Scientist: The target is a beta family protein from Gammaproteobacteria, possibly a single domain of it.

Target sequence: MSQHQYYPQLKWKPAEYESLMLLDQTTLSGFTPIITIPDIDWDYENECYKKSLSSYLSDFGINLAASWKANRPVLLDVKYLDKHGSSRHHPLDMCIQDARVNGKEIIPVVSPAYSQTIYMLFNAT

Starting minibinder: MSLADLEKKIAKDQGADQDTDDLSDDEKREAFKDTAAEAQKMMHANGFGAEDIVKFVLMIGRKLLD

Backbone model:
Amino acid sequence: MSQHQYYPQLKWKPAEYESLMLLDQTTLSGFTPIITIPDIDWDYENECYKKSLSSYLSDFGINLAASWKANRPVLLDVKYLDKHGSSRHHPLDMCIQDARVNGKEIIPVVSPAYSQTIYMLFNAT
Amino acid sequence: MSLADLEKKIAKDQGADQDTDDLSDDEKREAFKDTAAEAQKMMHANGFGAEDIVKFVLMIGRKLLD
């Protein structure tokens, strides 16, 4: 079987997740997004990040459920947030649990060789 | 019909060849919602697939809401 699927790379910010929200079901059936969450903004005046990790991610699951109206998982890359994590607050785990509470599944993006080809989609044929 | 021809047609139909900087955030979001719905309807009717539709809608969203 030939598998042909489109994997657009998106940043997790309002312009882009609101775009997902407006796609009809026919369009949604033809792609799976790779979502990258940007780093927390740096406050140059106070020399700190503008938000805590918890505050930054607090609406992720709600906004994902409102934006991604397909039942399929999305691919999520949180590489820019790993530096904000701890043993109790791993950014990826926080996103996966928040998505699941809101009825959405995440496939995490791992490995430094990320591209439009999705390693963790298990190389299915 | 090419994607570029479709983009021009949608822009004409929406009057969007004018500058949108005067719109409020709510007005921009309403314009985006209307434009995305019309674009998908027209693009499905013209045989465009998901890749073209996603690219077009993302382009509009980035232009209006960025």

Every structure and effect on binding discussed here is computed, not measured.

What happens with Lys55Arg, in the binder's helix 3?

Colleague: The prediction is essentially unchanged, so the parent stays. Lys55 rests against the target's Tyr6, while arginine keeps the positive charge but only grazes that ring. Close contact from this position may matter little.

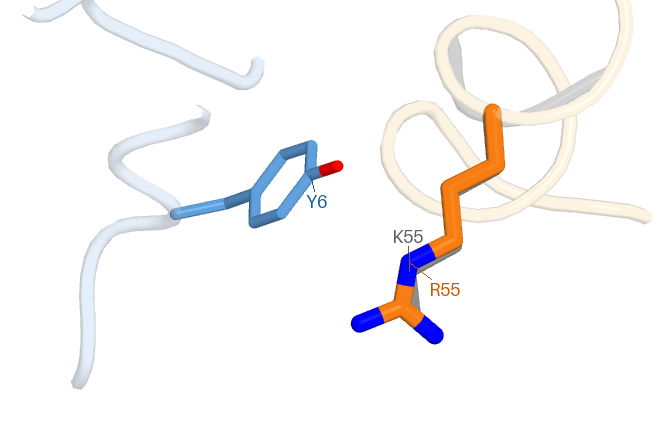
Lys55Arg beside the target's Tyr6, with the old side chain in gray, the new one in orange and target residues in blue. Here and below, any dashes link polar atoms that lie close in one sampled model; the discussion ignores those that don't recur across predictions.

Scientist: What about Phe32Tyr, in helix 2?

Colleague: That gives a large predicted loss and is dropped. Phe32 lies against the target's Ser19 and Leu22. Tyrosine keeps those contacts and adds a hydrogen bond to Ser19, but the binder's Arg29, Val57 and Leu58 lose packing with the target's Glu18, Ser19 and Glu16, respectively. Accommodating the hydroxyl may disturb the surrounding fit by more than the bond is worth.

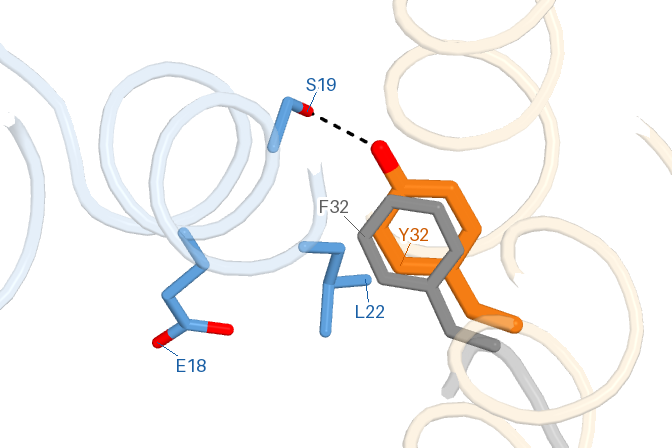
Phe32Tyr with the target's Glu18, Ser19 and Leu22.

Scientist: How does Glu51Val + Val57Met fare, with both in helix 3?

Colleague: The pair shows a large predicted loss, and the parent stands. Valine at 51 meets the target's Tyr6 as glutamate does. Methionine at 57 keeps the target's Leu23 but gives up Ser19, and the binder's Leu58 leaves Ser19 too. A long side chain may fit poorly where compact valine sits, though this mutant cannot separate the replacements.

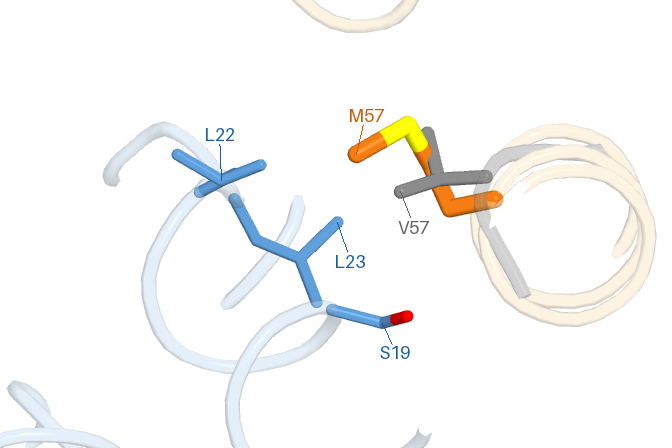
Val57Met with the target's Ser19, Leu22 and Leu23.

Scientist: And Asp52Pro, also in helix 3?

Colleague: It brings a predicted gain and becomes the parent. Neither residue makes lasting contact with the target. Elsewhere, the binder's His44 shifts its packing from the target's Asp24 to Thr27, Arg29 loses packing with the target's Glu18, and Asp66 approaches the like-charged Glu16 of the target. These shifts don't explain the gain. Proline often suits the first turn of a helix, so it may steady the binder itself.

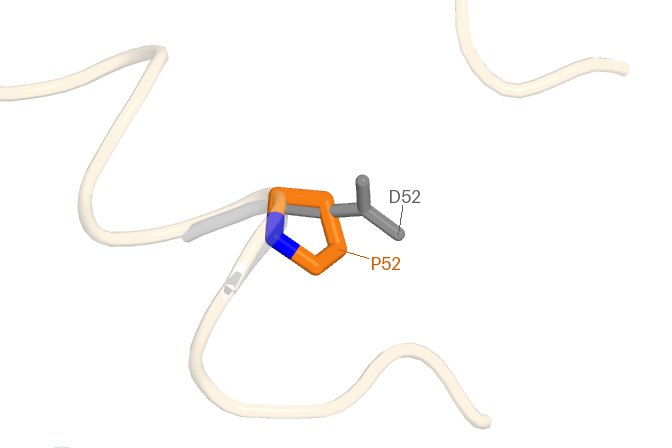
Asp52Pro, with no target residue near enough to be drawn.

Scientist: With Pro52 in place, what does His44Arg do in helix 2?

Colleague: It leaves the prediction about level and is not kept. His44 hydrogen-bonds to the target's Asp24 and Thr27 and leans on Thr26 and Thr27. Arginine forms a salt bridge with Asp24, keeping the Thr26 contact and the bond to Thr27. However, the binder's Gln40 and Val54 lose packing with the target's Asp24 and Pro8, respectively, which may offset the charge pairing.

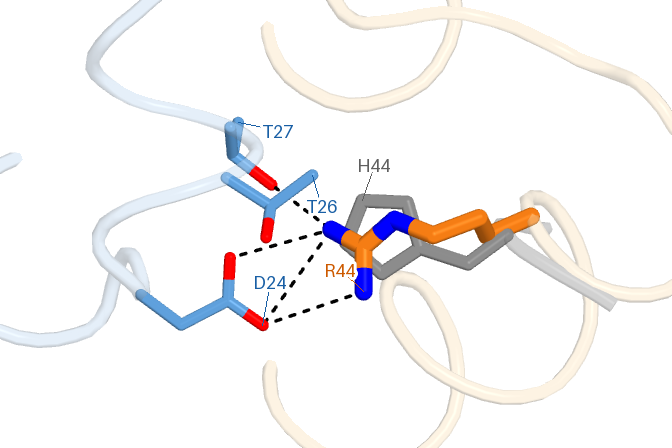
His44Arg with the target's Asp24, Thr26 and Thr27.

Scientist: What does Lys55Arg give on this parent?

Colleague: Again there is no appreciable predicted change, and lysine stays. As before, arginine only skims the target's Tyr6, where lysine lies against it.

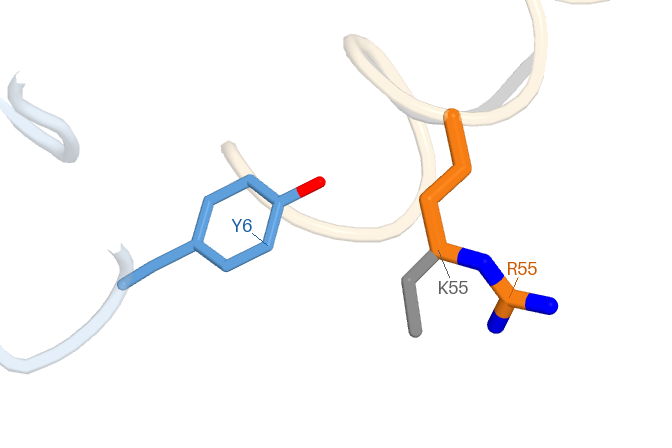
Lys55Arg on the Pro52 parent, beside the target's Tyr6.

Scientist: What comes of Phe32Thr + Lys33Tyr, neighbors in helix 2?

Colleague: A large predicted loss, so neither is carried forward. Both new residues still touch the target's Leu22, but threonine doesn't reach Ser19. The binder's Val57 moves from Ser19 to Leu22 and Arg62 gains packing with the target's Glu16, while Ala50 and Val54 lose the target's Thr27 and Pro8. Threonine is small, polar and a poor helix former, so it may substitute badly for phenylalanine, but the tyrosine could also be responsible.

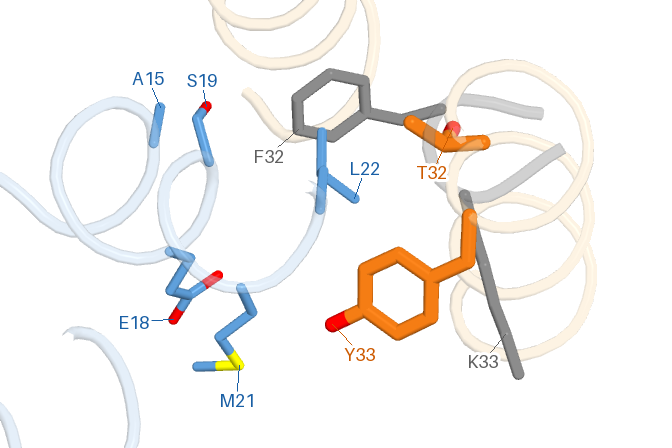
Phe32Thr + Lys33Tyr with the target's Ala15, Glu18, Ser19, Met21 and Leu22.

Scientist: And Phe32Leu on its own?

Colleague: Here the result is a predicted gain, and Leu32 joins Pro52 in the parent. Leucine keeps the target's Leu22 and lets go of Ser19. The binder's Arg29 and Arg62 settle against the target's Glu18 and Glu16. Meanwhile, His44 loses its bond to the target's Asp24 and its packing with Thr27, and Leu58 leaves Ser19. Taken with the tyrosine and threonine mutants, this suggests that position 32 prefers a medium-sized, nonpolar, helix-friendly residue and need not touch Ser19.

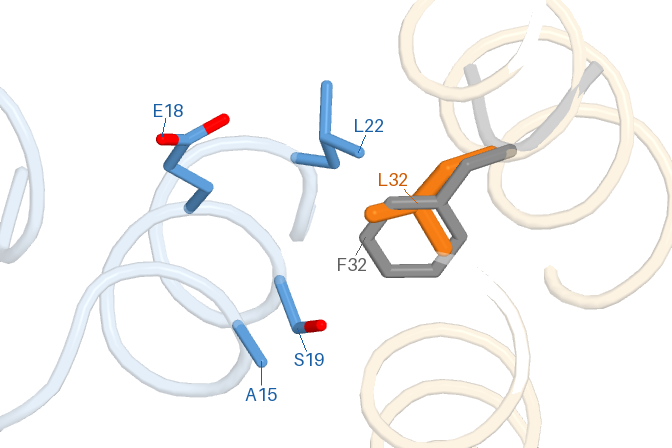
Phe32Leu with the target's Ala15, Glu18, Ser19 and Leu22.

Scientist: Back in helix 3, how does Lys55Met compare?

Colleague: It is a predicted tie, and the parent is retained. Methionine removes the charge and, like arginine, just brushes the target's Tyr6. Neither the charge nor lysine's closer contact appears essential.

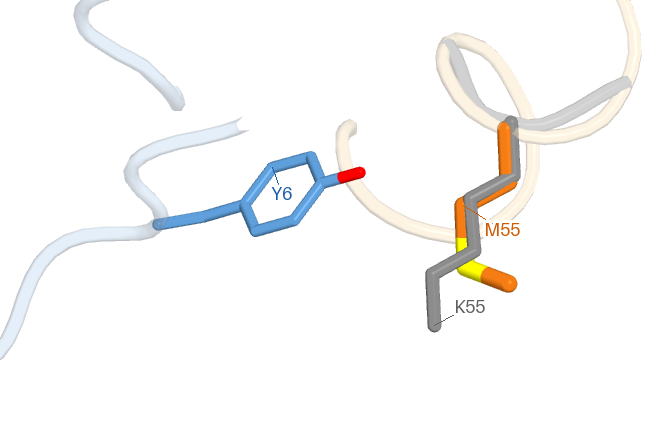
Lys55Met beside the target's Tyr6.

Scientist: What is the effect of Gln40Arg, in helix 2?

Colleague: The mutant shows a predicted loss, so glutamine stays. Gln40 hydrogen-bonds to the backbone of the target's Leu22 and Asp24, and also to Thr27, while nestling against Leu23 and Asp24. Arginine keeps that packing and the Leu22 bond and forms a salt bridge with Asp24, but forfeits the Asp24 backbone and Thr27 bonds. The binder's His44 also loses its bond to Thr27, although Arg62 gains one to the backbone of the target's Gln9. Glutamine's amide can both donate and accept hydrogen bonds, which probably suits this site better than a charged donor.

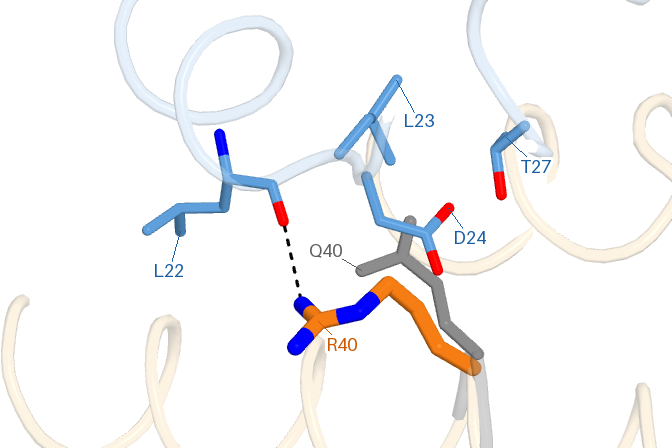
Gln40Arg with the target's Leu22, Leu23, Asp24 and Thr27.

Scientist: What about Arg62Tyr, late in helix 3?

Colleague: The predicted effect is neutral, and arginine remains. Its salt bridge with the target's Glu16 gives way to a hydrogen bond, and the tyrosine ring lies against both Ala15 and Glu16. The binder's Val54 loses the target's Pro8. The binder's Asp66 loses its salt bridge with the target's Lys13 but also escapes the like charge of Glu16. These exchanges seem to balance.

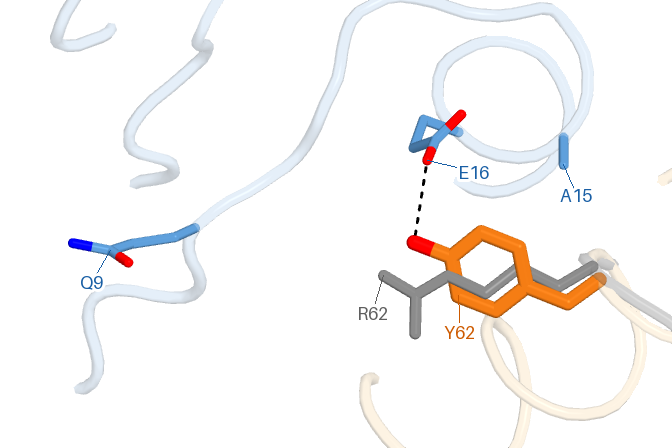
Arg62Tyr with the target's Gln9, Ala15 and Glu16.

Scientist: How does the neighboring Gly61Val come out?

Colleague: As a large predicted loss, and it is discarded. Gly61 sits just within reach of the target's Ala15 and Ser19, and valine presses against both. The binder's His44 regains contacts with the target's Asp24 and Thr27, and Val57 reaches Leu22. But Arg29, Leu32 and Leu65 lose packing with the target's Glu18, Leu22 and Ala15, respectively. The branched side chain may wedge the binder away from the target's helix.

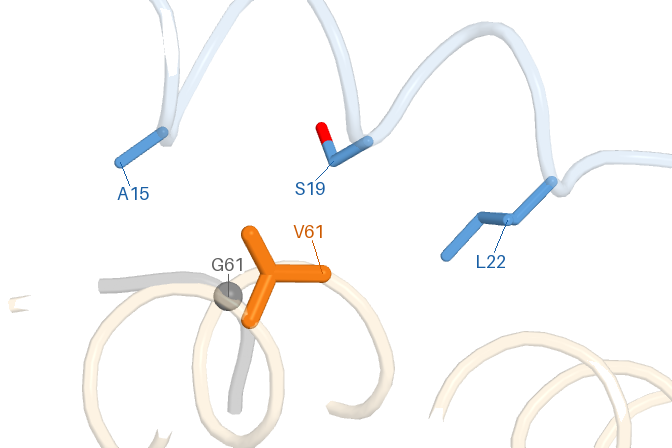
Gly61Val with the target's Ala15, Ser19 and Leu22.

Scientist: And Gly61Leu?

Colleague: The predicted loss is again large, leaving the parent as it is. Leucine reaches the target's Glu16 instead. The binder's His44 and Arg62 gain hydrogen bonds to the target's Asp24 and Gln9 backbone, but Arg29, Gln40 and Val57 lose packing with its Glu18, Asp24 and Ser19. Leucine forms helices readily, so bulk is a likelier problem than helix preference.

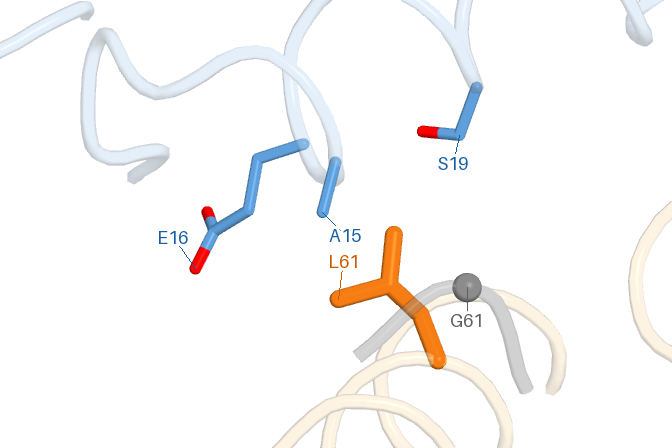
Gly61Leu with the target's Ala15, Glu16 and Ser19.

Scientist: What happens with a polar residue there, Gly61Gln?

Colleague: Another large predicted loss follows, and glycine stays. Glutamine touches the target's Ala15, while the binder's Val57 loses the target's Ser19 and Leu23, and Arg29 again loses packing with Glu18. Branched, nonpolar and polar replacements all suffer, suggesting that the helices approach too closely here for side chains of this size.

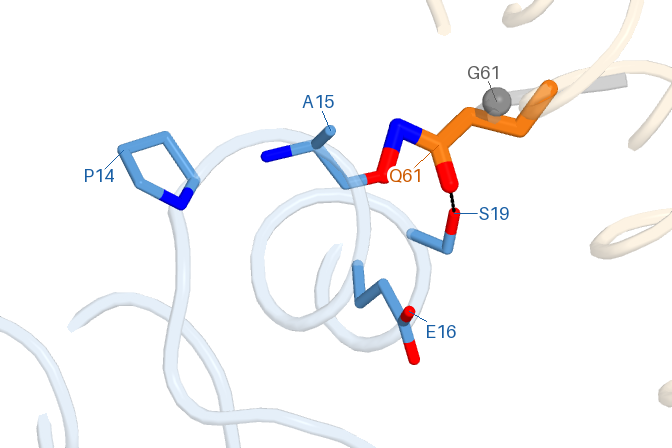
Gly61Gln with the target's Pro14, Ala15, Glu16 and Ser19.

Scientist: What does Lys33Phe + Gln40Leu do in helix 2?

Colleague: It causes a large predicted loss and is set aside. The complex can't be modelled reliably, so the new contacts are unknown. In the parent, Lys33 lies against the target's Leu22 and Gln40 bonds to the target's backbone and Thr27. Leucine's side chain cannot make those bonds, a plausible cause given Gln40Arg. Still, both mutants with an aromatic residue at 33 fare badly, so the blame can't be assigned.

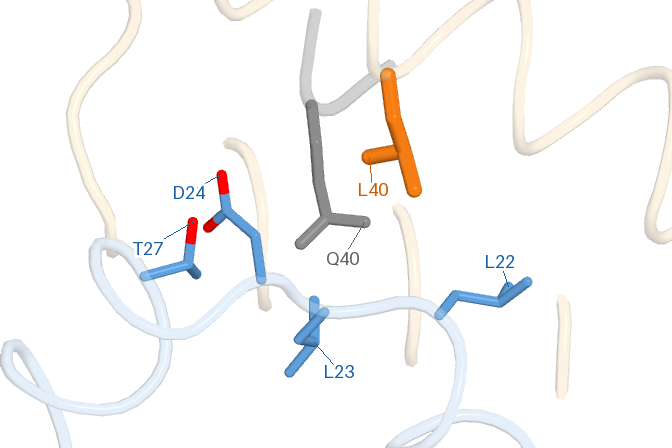
Gln40Leu with the target's Leu22, Leu23, Asp24 and Thr27.

Scientist: What about reversing a charge in helix 3 with Glu51Lys?

Colleague: The prediction hardly moves, and the parent is kept. Lysine meets the target's Tyr6 as glutamate does, although the binder's Lys55 slips off that ring. The sign of the charge seems unimportant here.

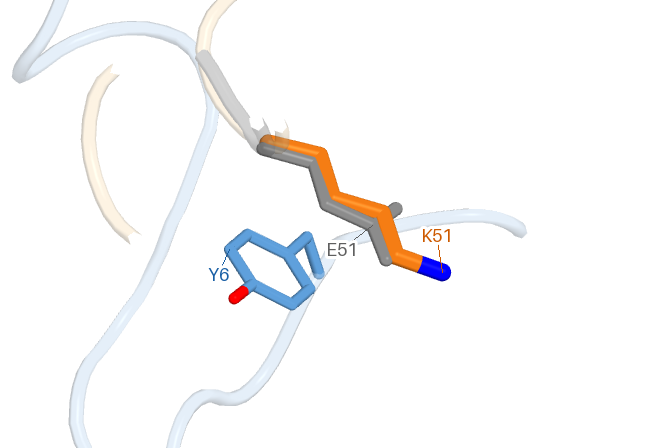
Glu51Lys beside the target's Tyr6.

Scientist: And Glu51Ile?

Colleague: That also makes no real predicted difference, so Glu51 stays. Isoleucine keeps the contact with the target's Tyr6. Tolerance of a branched nonpolar residue here points toward Val57Met as the cause of the earlier paired loss, without proving it.

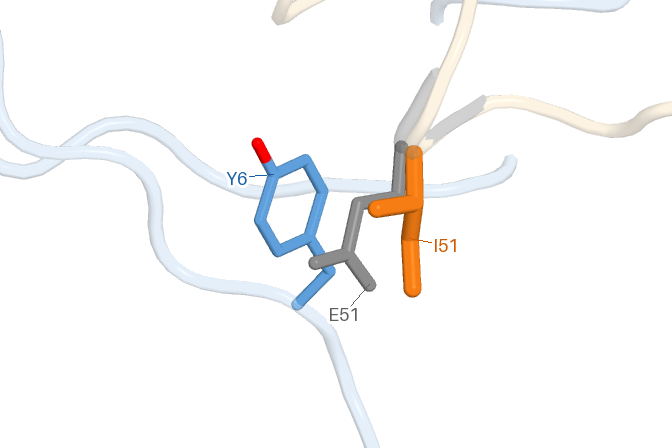
Glu51Ile beside the target's Tyr6.

Scientist: How does Asp34Asn + His44Arg do, both in helix 2?

Colleague: Together they give a predicted gain, and both are kept. Position 34 has no persistent target contact with either residue. Arg44 preserves histidine's contact with the target's Thr26 and bond to Thr27, and adds a salt bridge with Asp24. The binder's Arg29, Ile53 and Val54 lose packing with the target's Glu18, Thr27 and Pro8, respectively. His44Arg alone is neutral on the earlier parent, where histidine already bonds to Asp24. It may offer more now that this bond is gone, or removing the charge at 34 may help; neither replacement is isolated on this parent.

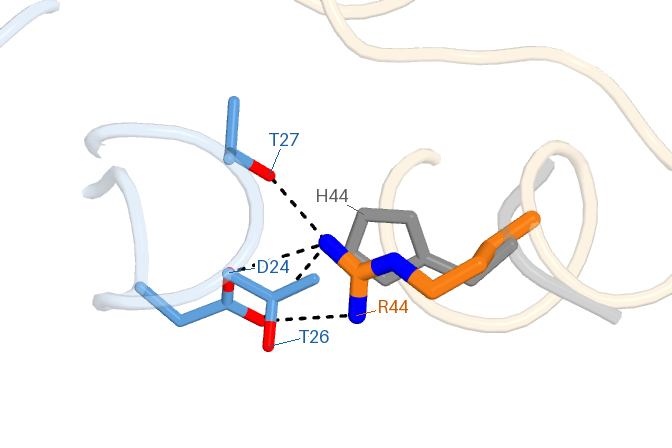
His44Arg in the paired mutant, with the target's Asp24, Thr26 and Thr27.

Scientist: Which design is best overall?

Colleague: The one carrying Phe32Leu + Asp34Asn + His44Arg + Asp52Pro. It shows a large predicted gain over the start, with a confidently modelled interface.

Final minibinder: MSLADLEKKIAKDQGADQDTDDLSDDEKREALKNTAAEAQKMMRANGFGAEPIVKFVLMIGRKLLD

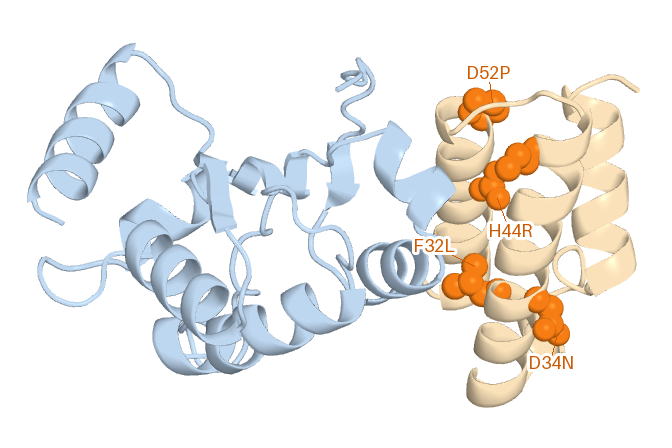
The final complex, with the target in pale blue, the binder in pale orange and side chains that differ from the start as orange spheres.

Scientist: What does this target want from a binder?

Colleague: The predictions favor a close nonpolar fit around the target's Leu22 and Leu23, supplied by the binder's Leu32, Ala36, Val57 and the chain of Lys33. Position 32 does best with leucine, and 61 with glycine, which appears to leave room for the target's helix. The binder's Ala50, Val54, Leu58 and Leu65 extend the nonpolar surface, though they are never varied.

The favored polar anchor is Gln40, bonded to the target's backbone and Thr27, with Arg44 beside it pairing with the target's Asp24. The binder's Arg29, Arg62 and Asp66 complement the target's Glu18, Glu16 and Lys13, though tyrosine serves about as well at 62. Positions 51 and 55, by the target's Tyr6, are tolerant, and proline is favored at 52, away from the target.

The predictions argue against bulk at 61, tyrosine at 32 and arginine at 40. Less certainly, since they appear only in pairs, they disfavor threonine at 32, aromatics at 33, leucine at 40 and methionine at 57. An added hydrogen bond or salt bridge seems to offer little here when it disturbs the fit around it.